# Designing a minibinder for a Caballeronia sensor kinase

The binder covers a surface where nonpolar side chains on the target's helices lie between acidic residues and neighbouring loops. The target is a periplasmic sensor hybrid histidine kinase from Caballeronia, possibly a single domain of it. All structures and binding outcomes here come from computer prediction, not from experiment.

Target sequence: MHDLHGVSVLLVEDESSIAMLMEDMLELLGCNVADCASTLEDACARAQSGSFDVAILDVNLGGHPVYPAAAILREREIPFVFSTGYGHGGVSNEYQGVTILAKPFAMVDLERAVISALASRR

Starting 88-residue minibinder: MRRRRRRRFRRRGGKDYREFIQQGILFLKWMREMVDNKLPELLKSGDIEEYYREKRRLIRKLRRLIEVFGEYDEEIGDKFEELLKELQ

A model of the two together, with the target as the first chain:
Amino acid sequence: MHDLHGVSVLLVEDESSIAMLMEDMLELLGCNVADCASTLEDACARAQSGSFDVAILDVNLGGHPVYPAAAILREREIPFVFSTGYGHGGVSNEYQGVTILAKPFAMVDLERAVISALASRR
Amino acid sequence: MRRRRRRRFRRRGGKDYREFIQQGILFLKWMREMVDNKLPELLKSGDIEEYYREKRRLIRKLRRLIEVFGEYDEEIGDKFEELLKELQ
């Protein structure tokens, strides 16, 4: 049985083709992509008011760090992972311990990252 | 539905294009594993309902991926199509 069956995901990714691909990957893992945000403004709005089990946050949204949305999710105690693109230097030390998926990542890495985030959430 | 020709990456070597292609390659590898190993395992173990459910899910995603990747990288699109034909 899939560990991720029925897990509801907020996906934050500014590139539409990559977002579509990630949605397909998550759905094949058994997840339900509840919503997708492509800008920091949308990400913050959905982080504030959305209903989902875990979020996947692209660190750089068109030149804007995703941290305001991450802060909202942390306040709500909703687990999340970061995804980083080419040449990632790092995520702020404030988020030490949060799983980082370096693009490109394999399906098993995506699956394990989501499982780990869910398991670490209290 | 997204218009694939309108979204041709202006530079095939651009960062977003490379990320998309590289991510697609890893996804293709995983789908090949599902077709070659997971589906036969379900059939052999007698999980017939799950076999058809997973097969239908894979077919649906493959049709979409063929359309998307066919416009950007013919070789990857062809490999997705090859997988689809094996399932049909």
């Amino acid at each position: 049985m899939h560990d991720l069956h029925g897990v509801s995901v907020l996906l934050v990714e500014d590139e539409s083709s990559i977002a579509m691909l990630m949605e397909d990957m998550l759905e094949l893992l058994g997840c339900n992509v509840a919503d997708c945000a492509s800008t920091l403004e949308d990400a913050c709005a959905r982080a504030q008011s959305g209903s989902f089990d875990v979020a996947i946050l692209d660190v750089n949204l068109g030149g804007h760090p995703v941290y305001p949305a991450a802060a909202i999710l942390r306040e709500r105690e909703i687990p999340f992972v970061f995804s980083t693109g080419y040449g990632h230097g790092g995520v702020s030390n404030e988020y030490q311990g949060v799983t980082i998926l370096a693009k490109p990542f394999a399906m098993v890495d995506l699956e394990r990252a989501v499982i780990s985030a869910l398991a670490s959430r209290r | 539905m997204r218009r694939r020709r309108r979204r041709r990456f202006r530079r095939r070597g651009g960062k977003d294009y490379r990320e998309f292609i590289q991510q697609g390659i890893l996804f293709l590898k995983w789908m090949r594993e599902m077709v070659d190993n997971k589906l036969p395992e379900l059939l052999k173990s007698g999980d017939i309902e799950e076999y058809y459910r997973e097969k239908r899910r894979l077919i649906r995603k493959l049709r979409r991926l063929i359309e998307v990747f066919g416009e950007y990288d013919e070789e990857i699109g062809d490999k997705f199509e090859e997988l689809l034909k094996e399932l049909q």

The binder's first helix lies across target Ile18, Leu21, Met25 and Leu28 and the loop around Pro104, while its second faces target Met20, Asp24 and Glu27. Each variant is built on, and compared with, the best design so far, called the parent sequence. Edits are always in the binder, and target residues are marked as such.

## The helical face and its edges

What happens with valine in place of both Phe20 and Gln22, arginine in place of Lys61 and arginine in place of Tyr72?

Prediction: The variant underperforms badly in silico. Arg61 keeps the salt bridges to target Asp24 and Glu27, and Arg72 adds one to target Glu15. However, the pose shifts and the small Val20 misses target Leu21, a loss of nonpolar contact that may contribute.

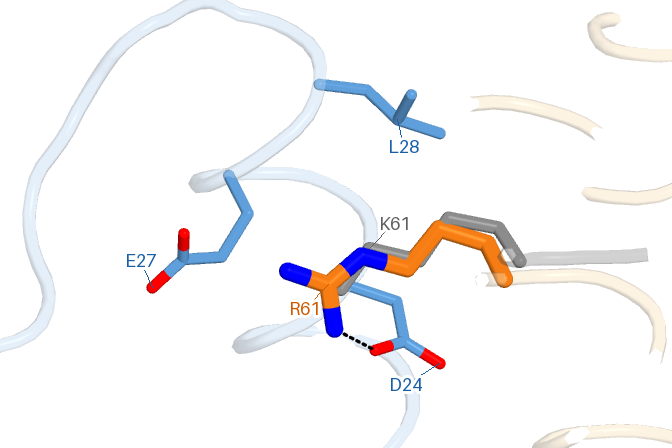
Arginine in place of Lys61 beside target Asp24, Glu27 and Leu28, with the old side chain gray, the new one orange and target residues blue. Throughout, dashed lines are the polar contacts of just the one model drawn; the text counts only contacts that most of the models share.

How does the binder fare with threonine in place of Arg7, phenylalanine in place of Glu19, arginine in place of Phe27 and asparagine in place of Glu54?

Prediction: Predicted affinity falls steeply, and no reliable pose emerges. The parent's Phe27 rests against target Leu21, Asp24, Met25, Leu28 and Met107, a largely nonpolar site that probably suits a charge poorly.

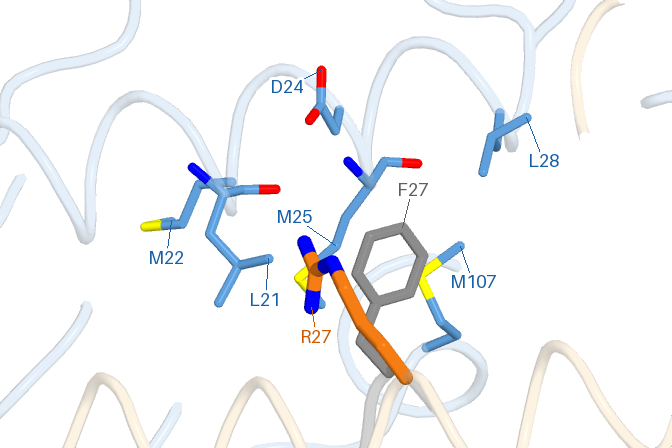
Arginine in place of Phe27, overlaid on the parent pose near target Leu21, Met25, Leu28 and Met107.

What follows from glutamine in place of Arg2, tryptophan in place of Phe9, lysine in place of Glu19 and aspartate in place of Leu26?

Prediction: The modelled interface deteriorates severely, leaving the binder's placement uncertain. In the parent, Glu19 hydrogen-bonds to the backbone of target Tyr86, and Leu26 covers target Pro104, Phe105 and Ala106. Burying aspartate there could be costly, as could bringing Lys19 near target Lys103.

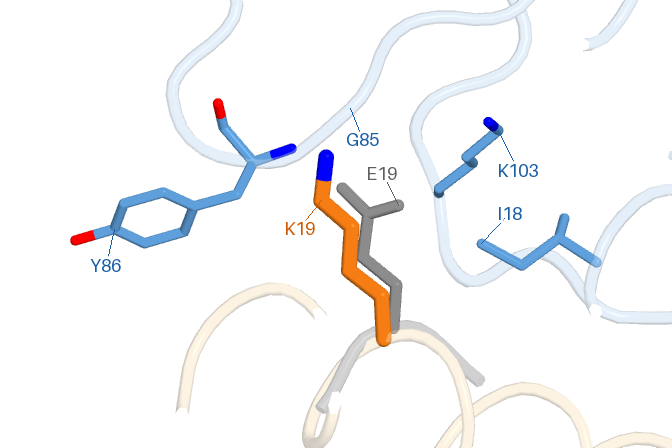
Lysine in place of Glu19, overlaid on the parent pose near target Tyr86 and Lys103.

What is the effect of lysine in place of Arg2, phenylalanine in place of Gln23 and tyrosine in place of Trp30?

Prediction: This variant underperforms in silico. Phe23 reaches further across the target but gives up glutamine's hydrogen bond to the backbone of target Phe105. Meanwhile Phe20 loses target Ile18, Phe27 loses target Met107 and Tyr30 misses target Leu28, suggesting that the added ring unsettles its neighbours.

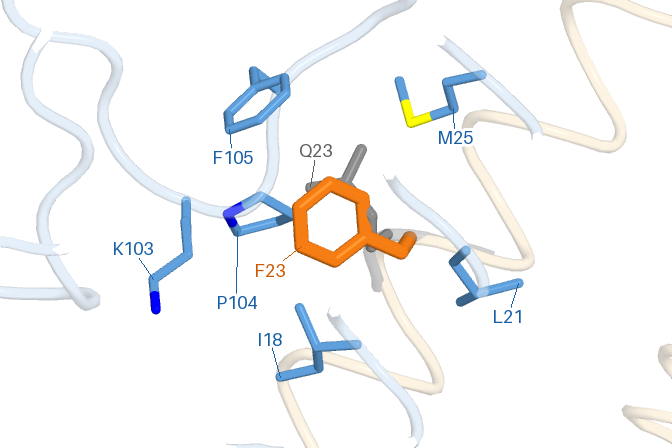
Phenylalanine in place of Gln23 among target Ile18, Leu21, Met25 and Phe105.

What comes of tyrosine in place of Phe20, valine in place of Phe27, alanine in place of Leu58 and leucine in place of Arg64?

Prediction: Expected affinity drops sharply, with no dependable pose. Valine is probably too short to span the Phe27 site, and leucine cannot reproduce Arg64's salt bridge to target Asp24.

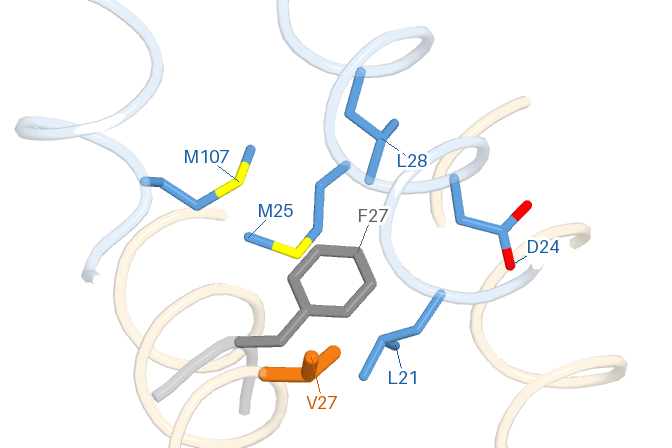
Valine in place of Phe27, overlaid on the parent pose near target Leu21, Met25 and Leu28.

How do glutamine in place of Arg7, tryptophan in place of Phe20 and tyrosine in place of Arg64 perform?

Prediction: They underperform by a wide margin in silico, and the binder finds no convincing position. Tryptophan may crowd the space Phe20 occupies against target Ser17, Ile18 and Leu21, while Tyr64 removes a positive partner for target Asp24.

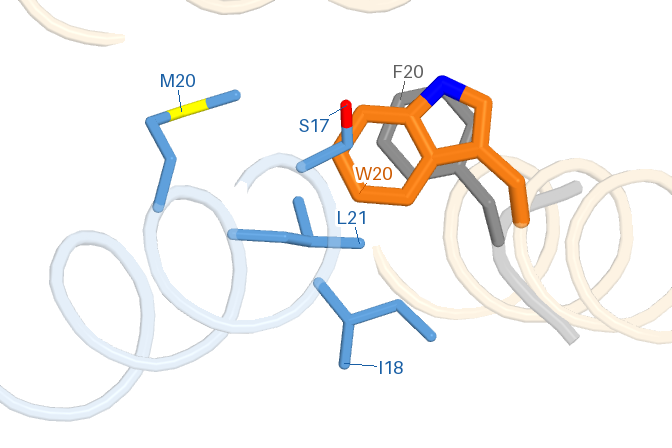
Tryptophan in place of Phe20, overlaid on the parent pose near target Ser17, Ile18 and Leu21.

## The loop around target Pro104 and its neighbours

What happens with tryptophan in place of Phe9, lysine in place of Glu19, phenylalanine in place of Leu26 and tyrosine in place of Phe27?

Prediction: Computed affinity falls a long way, and the pose is unresolved. Tyr27 would bring a hydroxyl toward nonpolar target side chains, and Phe26 adds bulk beside the loop. Either might hurt, though the other edits cannot be excluded.

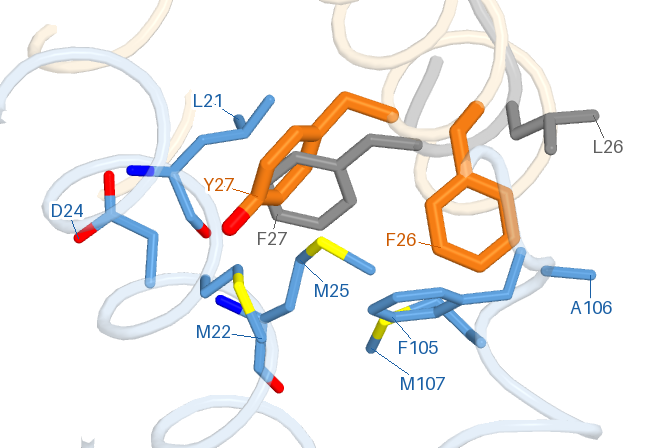
Tyrosine in place of Phe27 and phenylalanine in place of Leu26, overlaid on the parent pose near target Met25, Phe105 and Met107.

What results from asparagine in place of Leu26, methionine in place of Phe27 and tyrosine in place of Trp30?

Prediction: The modelled interface deteriorates greatly. Asn26 gains a hydrogen bond to the backbone of target Phe105, and Tyr30 keeps tryptophan's partners. Met27, however, reaches neither target Leu21 nor Met107, making the missing phenyl ring the likeliest cause.

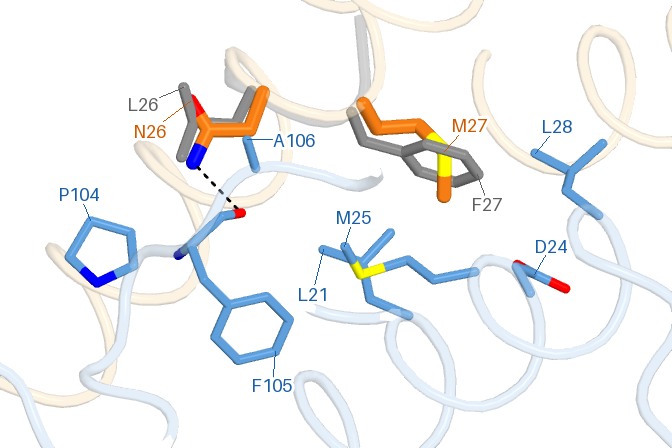
Methionine in place of Phe27 and asparagine in place of Leu26, with target Leu21, Met25, Leu28 and Phe105.

How does the design respond to leucine in place of Gln23, alanine in place of Gly24, leucine in place of Arg57 and lysine in place of Arg64?

Prediction: Predicted affinity plunges, and no trustworthy pose remains. Leu57 cannot make Arg57's hydrogen bonds to the backbone of target Glu27 and Leu28. Gly24 grazes target Leu21, so even an added methyl might crowd it, but no single cause stands out.

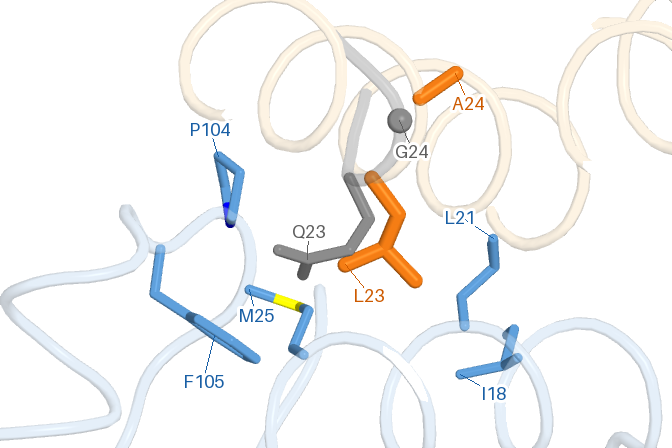
Leucine in place of Gln23 and alanine in place of Gly24, near target Leu21, Met25 and Pro104.

What about leucine in place of Gln23, tyrosine in place of Trp30, valine in place of Met34 and leucine in place of Glu54?

Prediction: The variant outperforms in silico and becomes the parent sequence, carrying all four edits forward. Leu23 trades glutamine's hydrogen bond for packing against target Met25, Lys103, Pro104 and Phe105, plausibly a good match for this mostly nonpolar hollow. Tyr30 retains target Leu28 and Met107, Leu54 only brushes target Leu28, and Val34 makes no lasting contact. The credit cannot be divided among them.

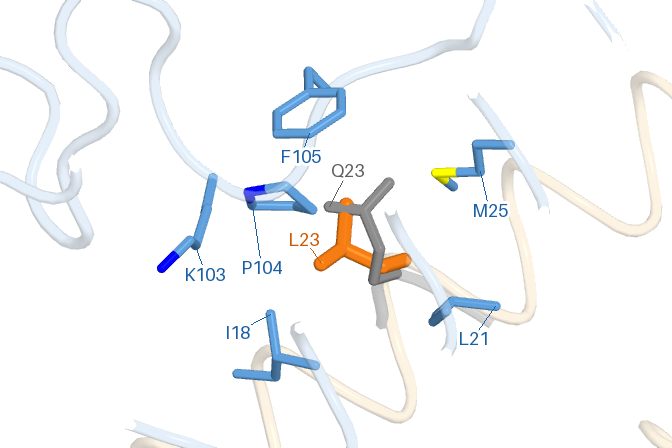
Leucine in place of Gln23 among target Met25, Lys103, Pro104 and Phe105.

What follows from phenylalanine in place of both Leu23 and Leu26, with isoleucine in place of both Phe27 and Leu65?

Prediction: The modelled interface deteriorates drastically. The binder adopts a different pose, with Phe26 taking over the hollow and Phe23 displaced toward target Glu15 and Ile18. Ile27 hardly reaches target Leu21, so the broad contact made by Phe27 is gone.

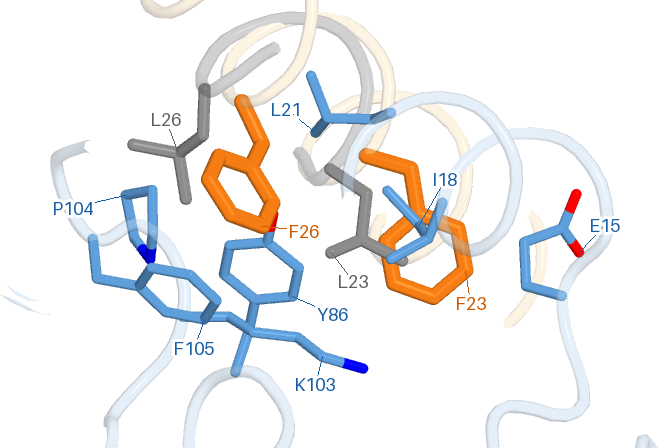
Phenylalanine in place of Leu23 and Leu26, with the parent overlaid on the new pose near target Glu15, Ile18 and Phe105.

What is the effect of methionine in place of Phe20, phenylalanine in place of Leu23 and lysine in place of Arg64?

Prediction: Expected affinity falls heavily. Lys64 preserves the salt bridge to target Asp24, but Met20 misses target Ile18, which Phe23 now touches, and binder Asp16 sits close to the like-charged target Glu15. Crowding by Phe23 is plausible, although these contacts hardly explain so large a fall.

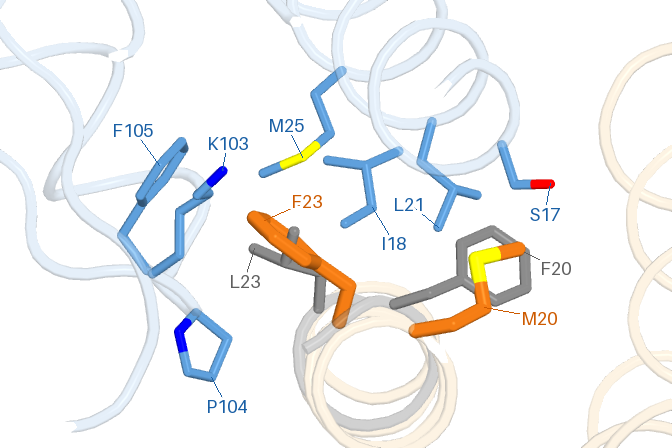
Phenylalanine in place of Leu23 and methionine in place of Phe20, with target Ile18, Leu21 and Phe105.

## The first helix from end to end

How do lysine in place of Arg5, alanine in place of Arg8, isoleucine in place of Glu19 and glutamate in place of Tyr30 fare?

Prediction: Predicted affinity is about level, so the parent sequence stays. Glu19 lies against target Gly85 and Lys103 in this parent, whereas Ile19 meets target Ile18, Tyr86 and Lys103. Glu30 keeps target Met107 but loses Leu28, so gains and losses may cancel.

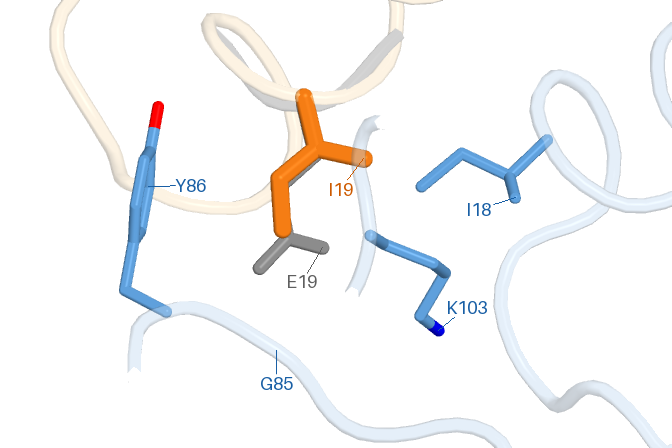
Isoleucine in place of Glu19 near target Ile18, Tyr86 and Lys103.

What comes of glutamine in place of Arg5, isoleucine in place of Leu26, tryptophan in place of Phe27 and methionine in place of Tyr30?

Prediction: This combination underperforms severely in silico and yields no credible pose. Tryptophan keeps position 27 aromatic, but its larger ring may not fit between target Leu21, Met25 and Leu28.

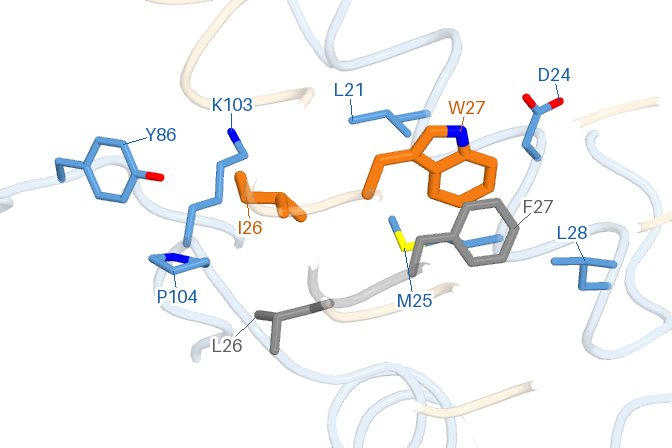
Tryptophan in place of Phe27 and isoleucine in place of Leu26, near target Leu21, Met25, Leu28 and Pro104.

What happens with histidine in place of Arg10, tyrosine in place of both Phe20 and Leu23, and methionine in place of Arg60?

Prediction: Computed affinity drops steeply. Both tyrosines keep their predecessors' partners, Tyr23 adds target Ile18, and the other edits make no stable contact. The contacts leave the drop unexplained, though burying hydroxyls could be costly.

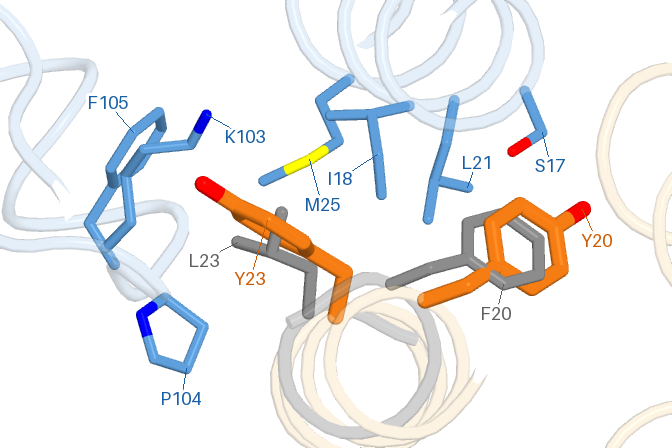
Tyrosine in place of Leu23 and Phe20, with target Ile18, Leu21, Met25 and Phe105.

What results from isoleucine in place of Glu19, asparagine in place of Leu26 and lysine in place of Arg57?

Prediction: The modelled interface improves, and all three edits pass into the new parent sequence. Ile19 adds nonpolar contact with target Ile18. Asn26 gives up target Pro104 but hydrogen-bonds to the backbone of target Phe105, as Gln23 once did, and Lys57 bonds to the backbone of target Glu27. None is tested alone, but Asn26's earlier poor showing now looks more attributable to the accompanying loss of Phe27.

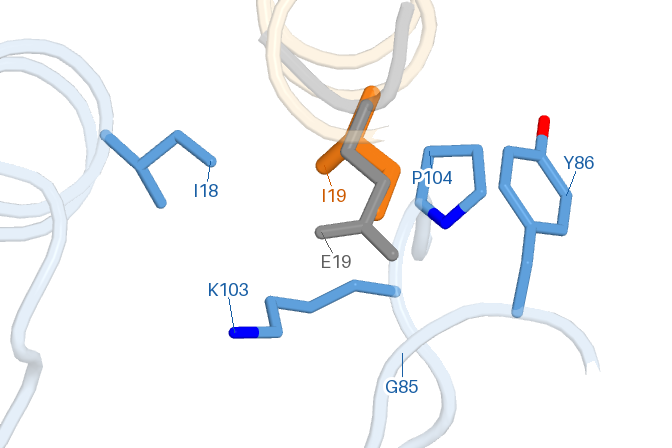
Isoleucine in place of Glu19 beside target Ile18 and Lys103.

How does the binder fare with glutamate in place of Lys15, methionine in place of Phe20 and glutamate in place of Asp78?

Prediction: Performance in silico is essentially unchanged, and the parent sequence stands. Met20 retains target Ser17, Ile18 and Leu21, apparently standing in well for the ring. Binder Glu15 adds a hydrogen bond to the backbone of target Tyr86 without evident net benefit.

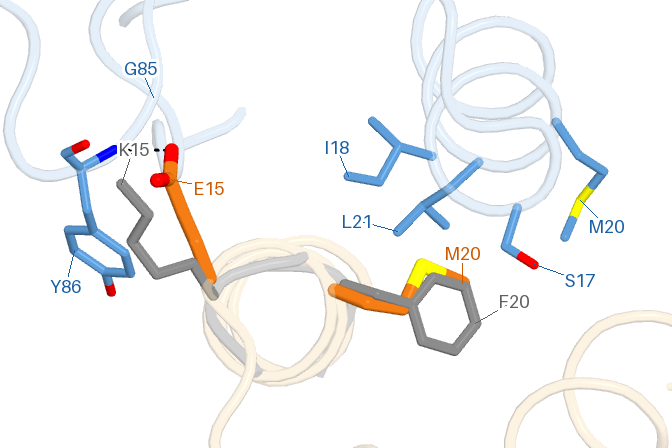
Methionine in place of Phe20 and glutamate in place of Lys15, with target Ile18, Leu21 and Tyr86.

What about leucine in place of Arg12, glutamate in place of Asp16 and methionine in place of Phe20?

Prediction: Predicted affinity holds roughly steady, so these edits are not kept. Met20 again preserves phenylalanine's contacts. Leu12 picks up target Glu15 as Phe9 and position 16 let go of it, suggesting that this edge tolerates rearrangement.

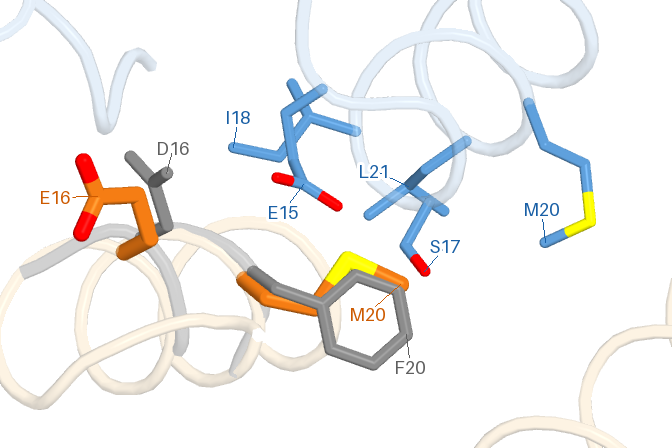
Methionine in place of Phe20 and glutamate in place of Asp16, with target Glu15, Ser17, Ile18 and Leu21.

What follows from methionine in place of Arg8, asparagine in place of Leu23 and methionine in place of Phe27?

Prediction: The modelled interface deteriorates. Asn23 hydrogen-bonds to the backbone of target Phe105 but loses target Leu21, while Met27 falls short of target Met107. The new bond probably cannot repay the thinner nonpolar packing.

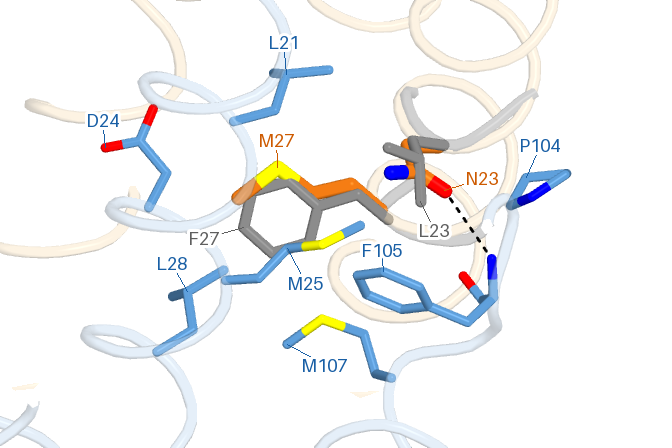
Methionine in place of Phe27 and asparagine in place of Leu23, with target Leu21, Met25, Phe105 and Met107.

## The whole interface

The best design overall combines Ile19, Leu23, Asn26, Tyr30, Val34, Leu54 and Lys57. It outperforms the start in silico, and its interface is predicted with confidence.

Final sequence: MRRRRRRRFRRRGGKDYRIFIQLGINFLKYMREVVDNKLPELLKSGDIEEYYRLKRKLIRKLRRLIEVFGEYDEEIGDKFEELLKELQ

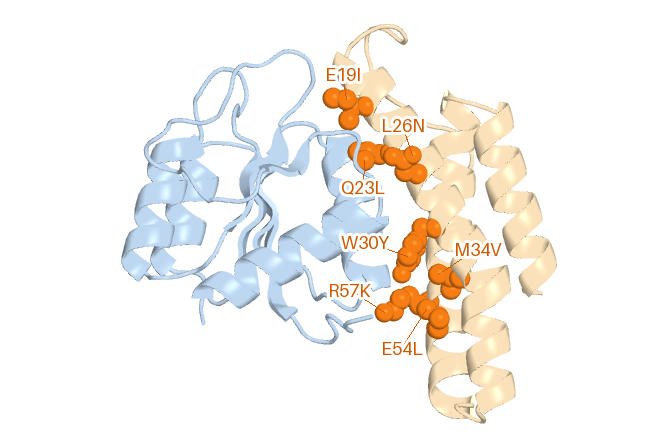
The final complex, with the target pale blue, the binder pale orange and side chains that differ from the start shown as orange spheres.

Because the edits come in groups, the preferences at individual positions are inferences. The predictions favor a nonpolar core built on binder Phe27, spanning target Leu21, Met25, Leu28 and Met107. Every variant replacing it underperforms. They also favor leucine at 23 against target Met25 and Phe105, and phenylalanine or methionine at 20 against target Ile18 and Leu21.

Around that core, the favored arrangement has isoleucine at 19, asparagine at 26 bonding to the target loop's backbone, and tyrosine at the more forgiving position 30. On the second helix, Lys57, Lys61 and Arg64 supply positive side chains for the edge formed by target Asp24 and Glu27. The predictions argue against aromatic rings at 23, against valine, tyrosine or tryptophan at 20, and against giving up Phe27 or Arg64.